# Shaping a minibinder against a FeoA family protein

The target is a FeoA family protein from the Terrabacteria group, a family associated with bacterial ferrous iron uptake.

Target sequence, possibly one domain of the protein: MEASAKPLAISLYNMRPGEKGIVAYFNTKDEAIIKKLMAMGVIPGLPIVLEQRFPSFIIKVGRTRAAIDQDIAKTIYVRLTTGK

Starting design, a 93-residue minibinder: SEEERELERLFREIFDVKAVRLPGGGTDYVFRFKSKRGRRLARRHKRPLRRMMREIKRRHDRLLGGPVRFVVMPETTDEEDRELLEELFRDIN

This is the structural model for those sequences.
Amino acid sequence: MEASAKPLAISLYNMRPGEKGIVAYFNTKDEAIIKKLMAMGVIPGLPIVLEQRFPSFIIKVGRTRAAIDQDIAKTIYVRLTTGK
Amino acid sequence: SEEERELERLFREIFDVKAVRLPGGGTDYVFRFKSKRGRRLARRHKRPLRRMMREIKRRHDRLLGGPVRFVVMPETTDEEDRELLEELFRDIN
């Protein structure tokens, strides 16, 4: 009995540790940043988990963890799938 | 937990930190002080900040699968700030 409306994407920067979702889009025009993110597995439509946000953002994509700074975290938008 | 959140807020008031992935593996957390006030706060709270930094290194060494090092941002850090930051990092890296 869950609502059928799709949740809006939020910036990864505003996620809390333990939250997960599906990468929605990148809020940047910088193609170099976009290519770097996609090369590490941050790709629209694929899963992403935020594991830590202090002092850097540690994300898990696939089997890999990476640390990114807050400026990069702000560019990644995620549709949350955390419900339990 | 309240004390932990307060210390994290203090940390963010004191430092700018960037994460840099190294070509051979590992990660540098590159530090500078945000302001003169931040430097004064770091001197005042040295012991709990160092304890927090040890815990961060221990946890993130494990999570990131390679050594994390705390380093000084070279281009924007004067000698006094460098000395204090290196003192904070002493015996942690």

The target's site centers on a loop from Arg53 to Ser56 and neighboring strands bearing Glu51, Gln52, Ile58 and Arg65 to Ile68, with Asp69 and Asp71 just beyond. All structures and binding effects here are computed, and none is measured. Each candidate makes substitutions in the binder's parent sequence, the best design so far, and is compared with it.

## 1. Positions 29 and 56

With Tyr29 to Trp and Ile56 to Val, predicted affinity falls sharply. In the parent, Tyr29 on strand 2 hydrogen-bonds to target Ser56 and rests against Pro55 and Ala67, while the binder's Ile56 on helix 2 meets target Phe54 and Pro55. The candidate cannot be placed reliably, so neither substitution can be singled out.

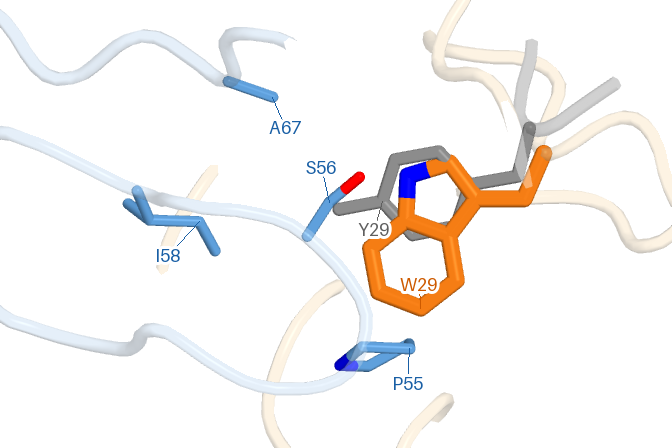
Tyr29 to Trp near target Pro55, Ser56 and Ala67, with the old side chain gray, the new one orange and target residues blue. Each close-up shows one of several predicted models, with close polar atoms joined by dashes; the description keeps to bonds found in a majority of the models.

## 2. Positions 8 and 64

Glu8 to Pro with Leu64 to Phe ranks far worse. Glu8 on helix 1 lay against target Phe54, and Leu64 on helix 2 against target Ile58 and Arg65 to Ala67. No dependable binding arrangement emerges. Proline may disturb the helix, or the aromatic ring may not fit.

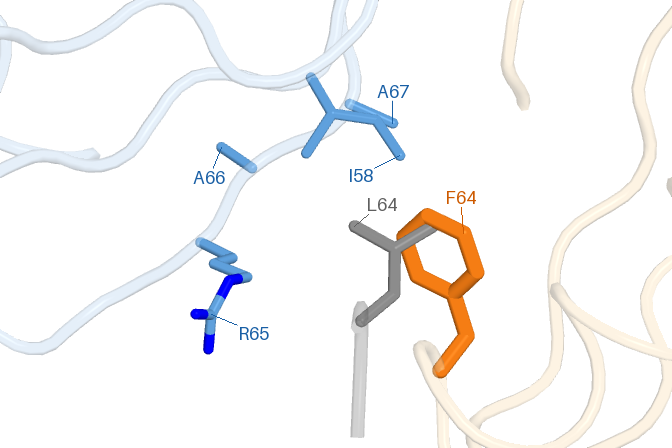
Leu64 to Phe beside target Ile58, Arg65, Ala66 and Ala67.

## 3. Positions 60 and 63

His60 to Val and Leu63 to Glu, both on helix 2, together reduce predicted binding. Both original residues contacted target Ile58, which Val60 only grazes. Glu63 forms a salt bridge with target Arg65 but sits near the like-charged Glu51. Repulsion and lost nonpolar contact may outweigh the bridge.

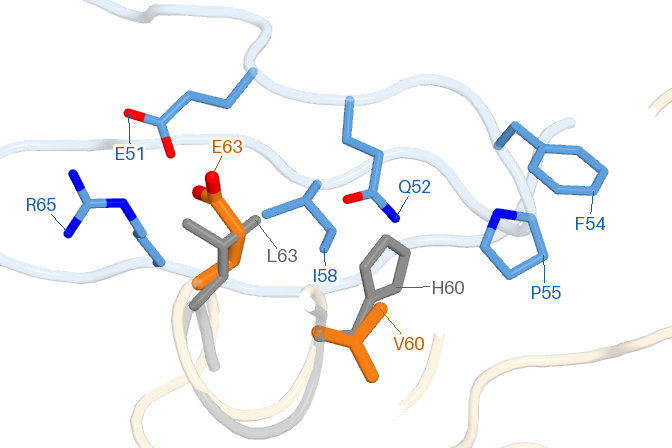
His60 to Val and Leu63 to Glu near target Glu51, Ile58 and Arg65.

## 4. Positions 18 and 29

Lys18 to Ala with Tyr29 to Lys is predicted to be very harmful. Lys18 on strand 1 only brushed target Asp69, so losing Tyr29's ring and its bond to target Ser56 seems the likelier cause. The modelled complex is too uncertain to check this.

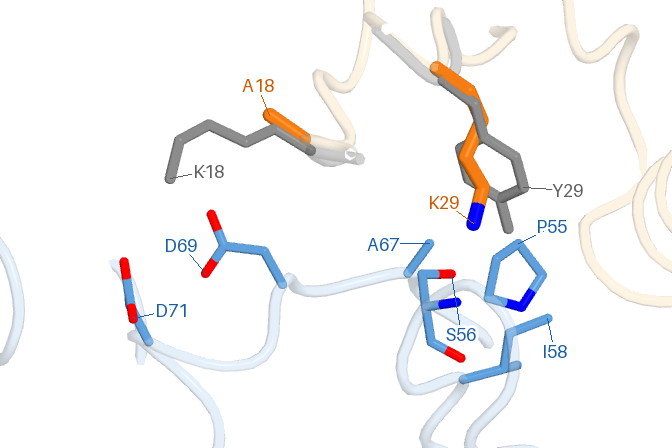
Lys18 to Ala and Tyr29 to Lys, overlaid on the parent's pose, near target Ser56 and Asp69.

## 5. Positions 60 and 63

His60 to Asp with Leu63 to Ile is expected to enhance affinity. Asp60 trades histidine's contact with target Ile58 for a hydrogen bond to target Gln52. Ile63 keeps Ile58 covered but leaves Gln52 and Arg65, and the binder's Arg59 gains a bond to the backbone of target Phe54. Pairing polar with polar and nonpolar with nonpolar plausibly helps. This becomes the parent sequence.

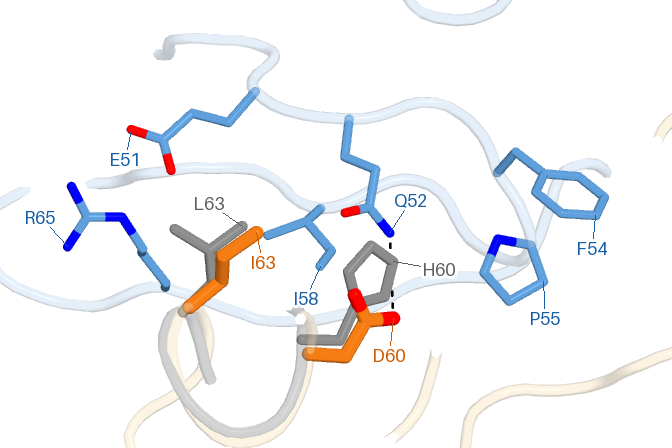
His60 to Asp and Leu63 to Ile near target Gln52 and Ile58.

## 6. Positions 8 and 29

Predicted affinity falls steeply with Glu8 to Gln and Tyr29 to Phe. Gln8 still meets target Phe54. Phe29 touches target Ser56 and Ala67, but loses Pro55 and, lacking a hydroxyl, the hydrogen bond to Ser56. That suggests a ring alone is not enough here.

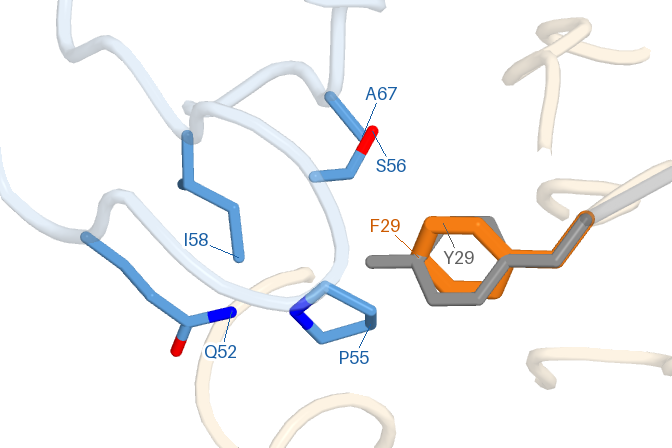
Tyr29 to Phe near target Pro55, Ser56 and Ala67.

## 7. Positions 19 and 26

Ala19 to Pro with Gly26 to Ala ranks better. On strand 1, Ala19 met target Ala67 and Ile68; proline also reaches Ser56 and Asp69. This wider fit may explain the gain, although the binder's Arg59 and Asp60 lose hydrogen bonds to target Gln52. Position 26 on strand 2 makes no lasting target contact either way. Both substitutions are carried forward.

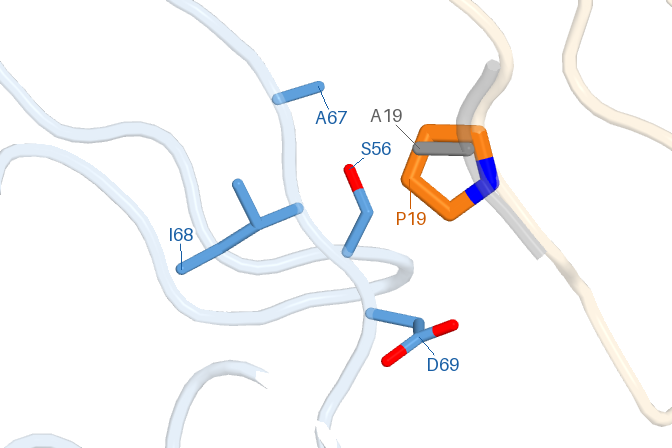
Ala19 to Pro near target Ser56, Ala67, Ile68 and Asp69.

## 8. Positions 18 and 64

Lys18 to Trp with Leu64 to Val greatly reduces predicted binding. Trp18 leans on target Asp69, which lysine hardly reached. The shorter Val64 keeps target Ile58 but loses Arg65 and Ala66, probably leaving that patch underfilled.

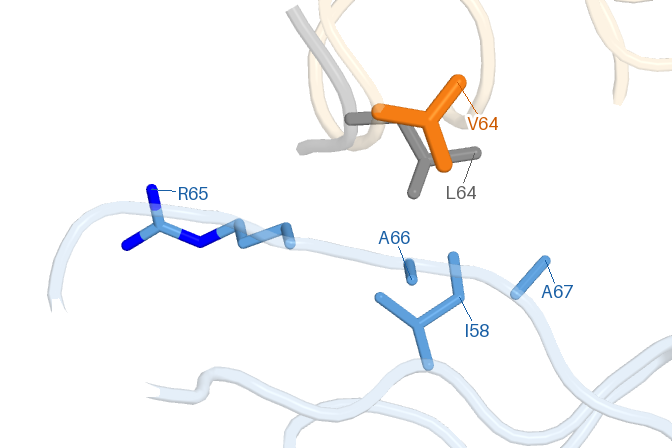
Leu64 to Val beside target Ile58, Arg65 and Ala66.

## 9. Positions 12 and 19

Arg12 to Glu with Pro19 to Met ranks far worse. On helix 1, Glu12 replaces a like-charge encounter with target Arg53 by a salt bridge, but loses the bond to its backbone. Met19 gives up target Asp69, the binder shifts, and its Phe11 leaves target Pro55. An attractive charge pair seems unable to offset the altered fit.

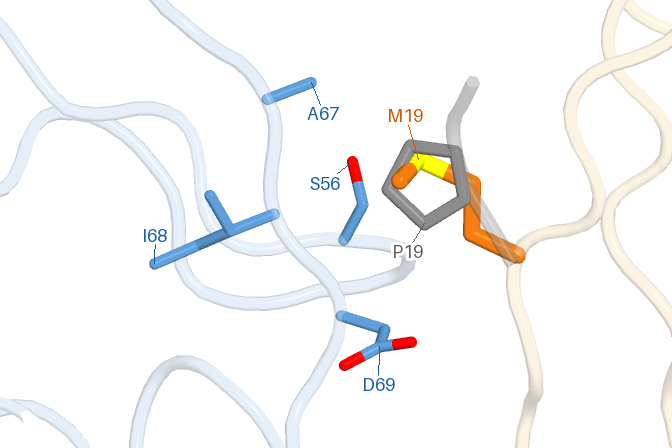
Pro19 to Met near target Ser56, Ala67, Ile68 and Asp69.

## 10. Positions 56 and 63

Ile56 to Leu with Ile63 to Met leaves predicted binding essentially unchanged. The binder's Leu56 still meets target Phe54 and Pro55, while Met63 keeps target Ile58 and adds Gln52. Both swaps preserve nonpolar character and roughly the same size, which probably explains the tolerance. The parent stays.

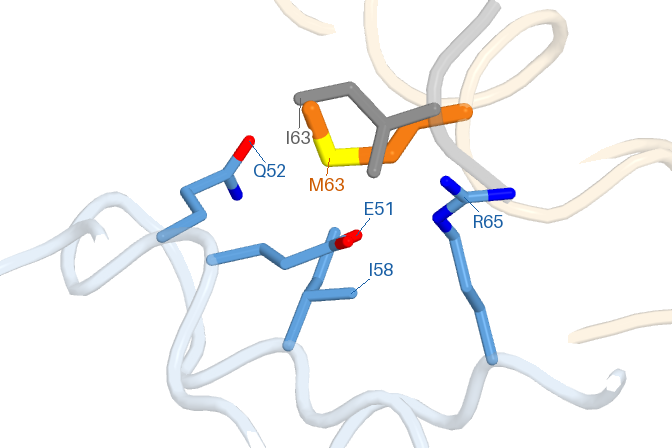
Ile63 to Met near target Gln52 and Ile58.

## 11. Positions 12 and 19

Arg12 to Trp with Pro19 to Tyr is expected to reduce affinity. Trp12 lies against target Phe54 and Pro55 but loses the bond to Arg53's backbone. Tyr19 keeps proline's contacts and bonds to the backbone of target Pro55, yet the binder's Tyr29 no longer rests on target Ser56. The added bulk may displace a useful neighbor.

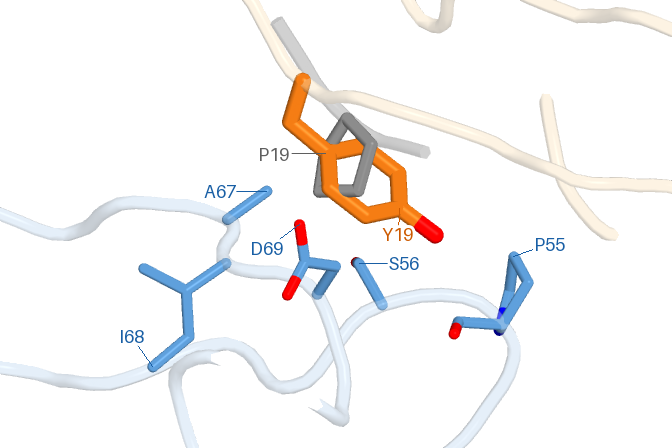
Pro19 to Tyr near target Pro55, Ser56 and Ala67.

## 12. Positions 8 and 64

Glu8 to Trp with Leu64 to Gly is predicted to be strongly harmful. The candidate has no trustworthy placement on the target. Glycine removes the side chain that covered target Ile58, Arg65 and Ala66, a plausible cause, though tryptophan beside target Phe54 could contribute.

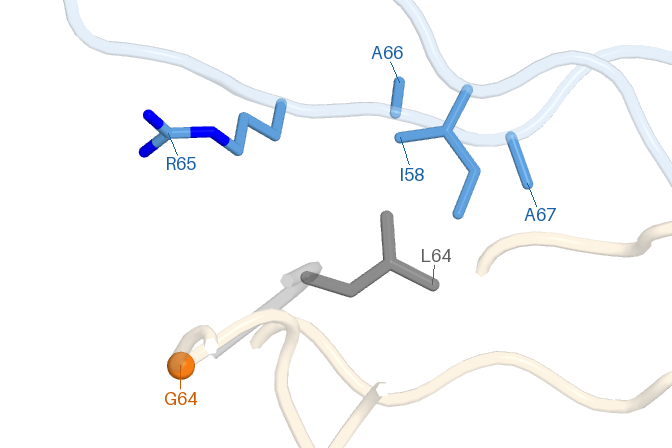
Leu64 to Gly, overlaid on the parent's pose, near target Ile58, Arg65 and Ala66.

## 13. Positions 19 and 30

With Pro19 to Val and Val30 to Lys, predicted affinity rises. Val19 leaves target Ser56, keeps Ala67 to Asp69 and gains a backbone hydrogen bond to Asp69. Valine suits strands and has the backbone NH that proline lacks, which may help. The binder's Lys18 gains a salt bridge to target Asp71, and its Arg59 and Asp60 bond to target Gln52 again. Position 30 on strand 2 makes no steady contact before or after. This is the new parent sequence.

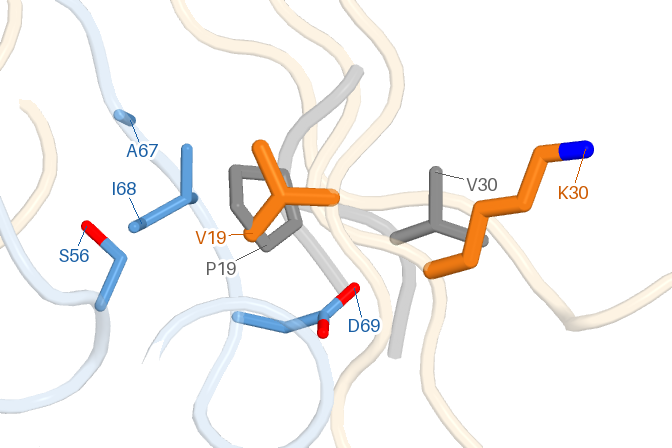
Pro19 to Val and Val30 to Lys, with target Ala67, Ile68 and Asp69.

## 14. Positions 12 and 63

Arg12 to Tyr with Ile63 to Tyr ranks worse. Tyr12 keeps target Phe54 and adds a bond to Arg53's backbone, while Tyr63 spreads from target Ile58 to Glu51 and Arg65. These added contacts do not explain the decline.

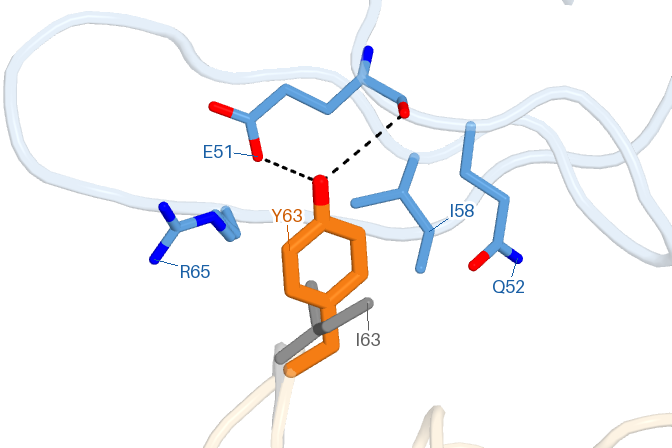
Ile63 to Tyr near target Glu51, Ile58 and Arg65.

## 15. Positions 11 and 12

Predicted binding is much reduced by Phe11 to His with Arg12 to Tyr. His11 on helix 1 keeps target Phe54 but loses Pro55. Tyr12 bonds to target Arg53, but it and the binder's Glu8 and Met52 all leave Phe54. The nonpolar cover around that ring appears to loosen.

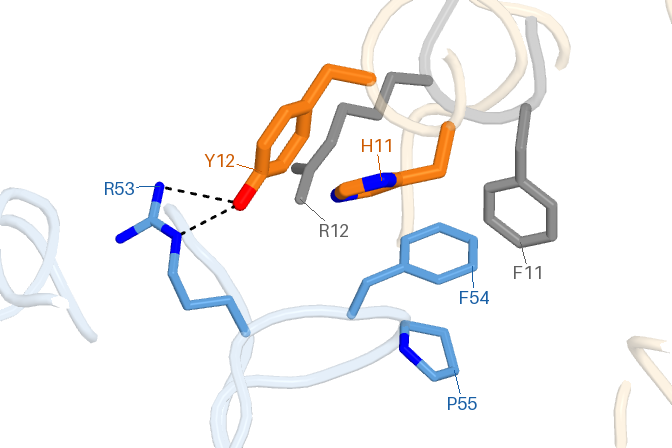
Phe11 to His and Arg12 to Tyr near target Arg53, Phe54 and Pro55.

## 16. Positions 11 and 64

Phe11 to Trp with Leu64 to Tyr lowers predicted affinity drastically. Both enlarge residues that fitted against the target, Phe11 at the Phe54 loop and Leu64 at the Ile58 patch. Crowding is plausible, but no convincing complex is obtained to show it.

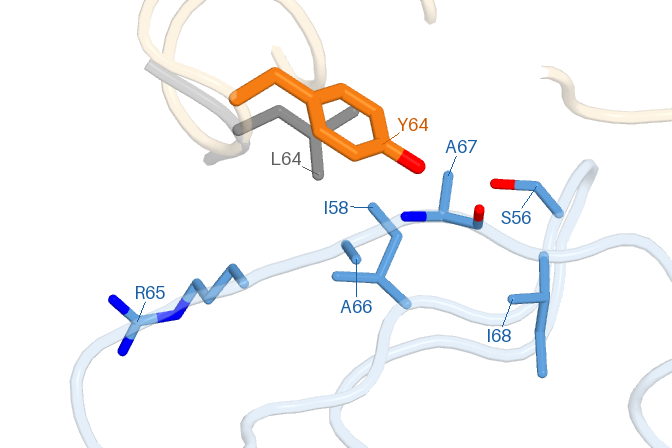
Leu64 to Tyr, overlaid on the parent's pose, near target Ile58, Arg65 and Ala67.

## 17. Positions 19 and 63

Val19 to Ile with Ile63 to Trp ranks much worse. Ile19 preserves valine's contacts and backbone bond, and adds target Ser56. Trp63, like tyrosine earlier, extends from target Ile58 to Glu51 and Arg65. A large ring may suit that charged edge poorly, but the contacts show no clear cause.

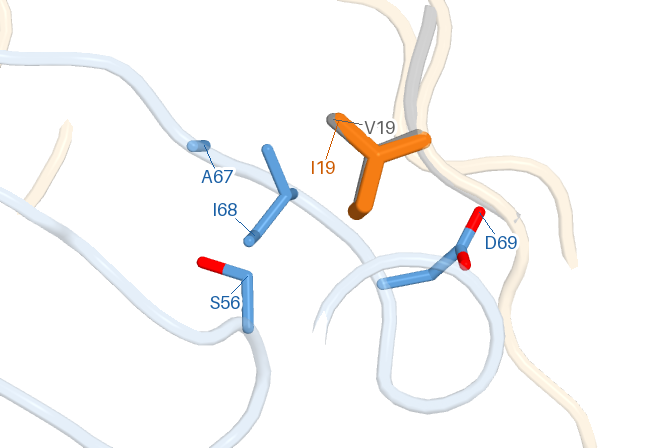
Val19 to Ile near target Ser56, Ala67, Ile68 and Asp69.

## 18. Positions 8 and 18

Glu8 to Ile with Lys18 to Arg is predicted to be harmless, without a gain. Ile8 still meets target Phe54. Arg18 only skims target Asp69, losing lysine's salt bridges to Asp69 and Asp71, so these may be dispensable unless Ile8 compensates. The parent stays.

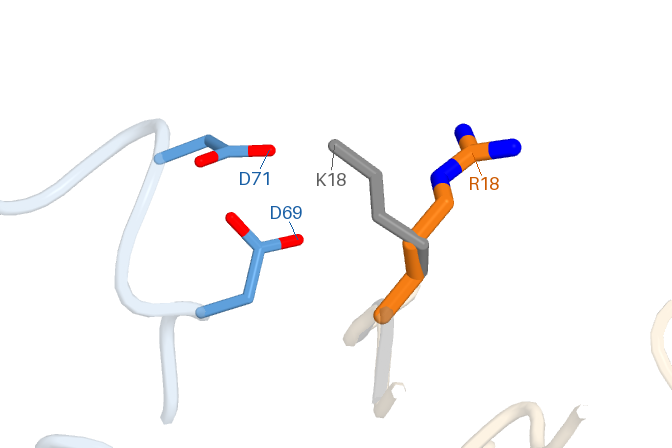
Lys18 to Arg near target Asp69 and Asp71.

## What the target wants

Candidate 13 is the best overall and ranks far better than the start, with a confidently modelled interface. It carries Ala19 to Val, Gly26 to Ala, Val30 to Lys, His60 to Asp and Leu63 to Ile.

Final sequence: SEEERELERLFREIFDVKVVRLPGGATDYKFRFKSKRGRRLARRHKRPLRRMMREIKRRDDRILGGPVRFVVMPETTDEEDRELLEELFRDIN

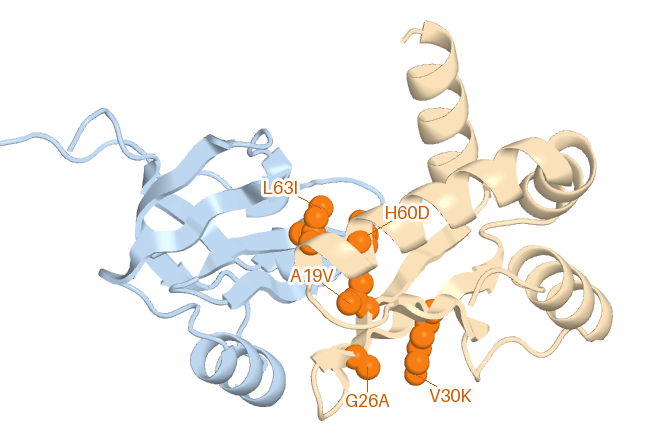
The final complex, with the target pale blue, the binder pale orange and side chains that differ from the start as orange spheres.

Because substitutions came in pairs, single-position preferences are inferences. The predictions favor nonpolar cover for target Phe54 and Pro55, from binder Phe11 and Ile or Leu at 56, with Met52 and Arg12 alongside. They favor Tyr29 bonding to target Ser56, and a compact Val19 whose backbone meets target Asp69. At target Ile58, they favor Leu64 and an aliphatic residue or methionine at 63, with Arg59 and Asp60 as polar partners for target Gln52. Binder positions 8 and 18 seem more forgiving.

The predictions argue against replacing Phe11, Arg12, Tyr29 or Leu64, enlarging Val19, or putting an acid or large ring at 63. Extra contacts or a new salt bridge are not enough by themselves to raise predicted affinity.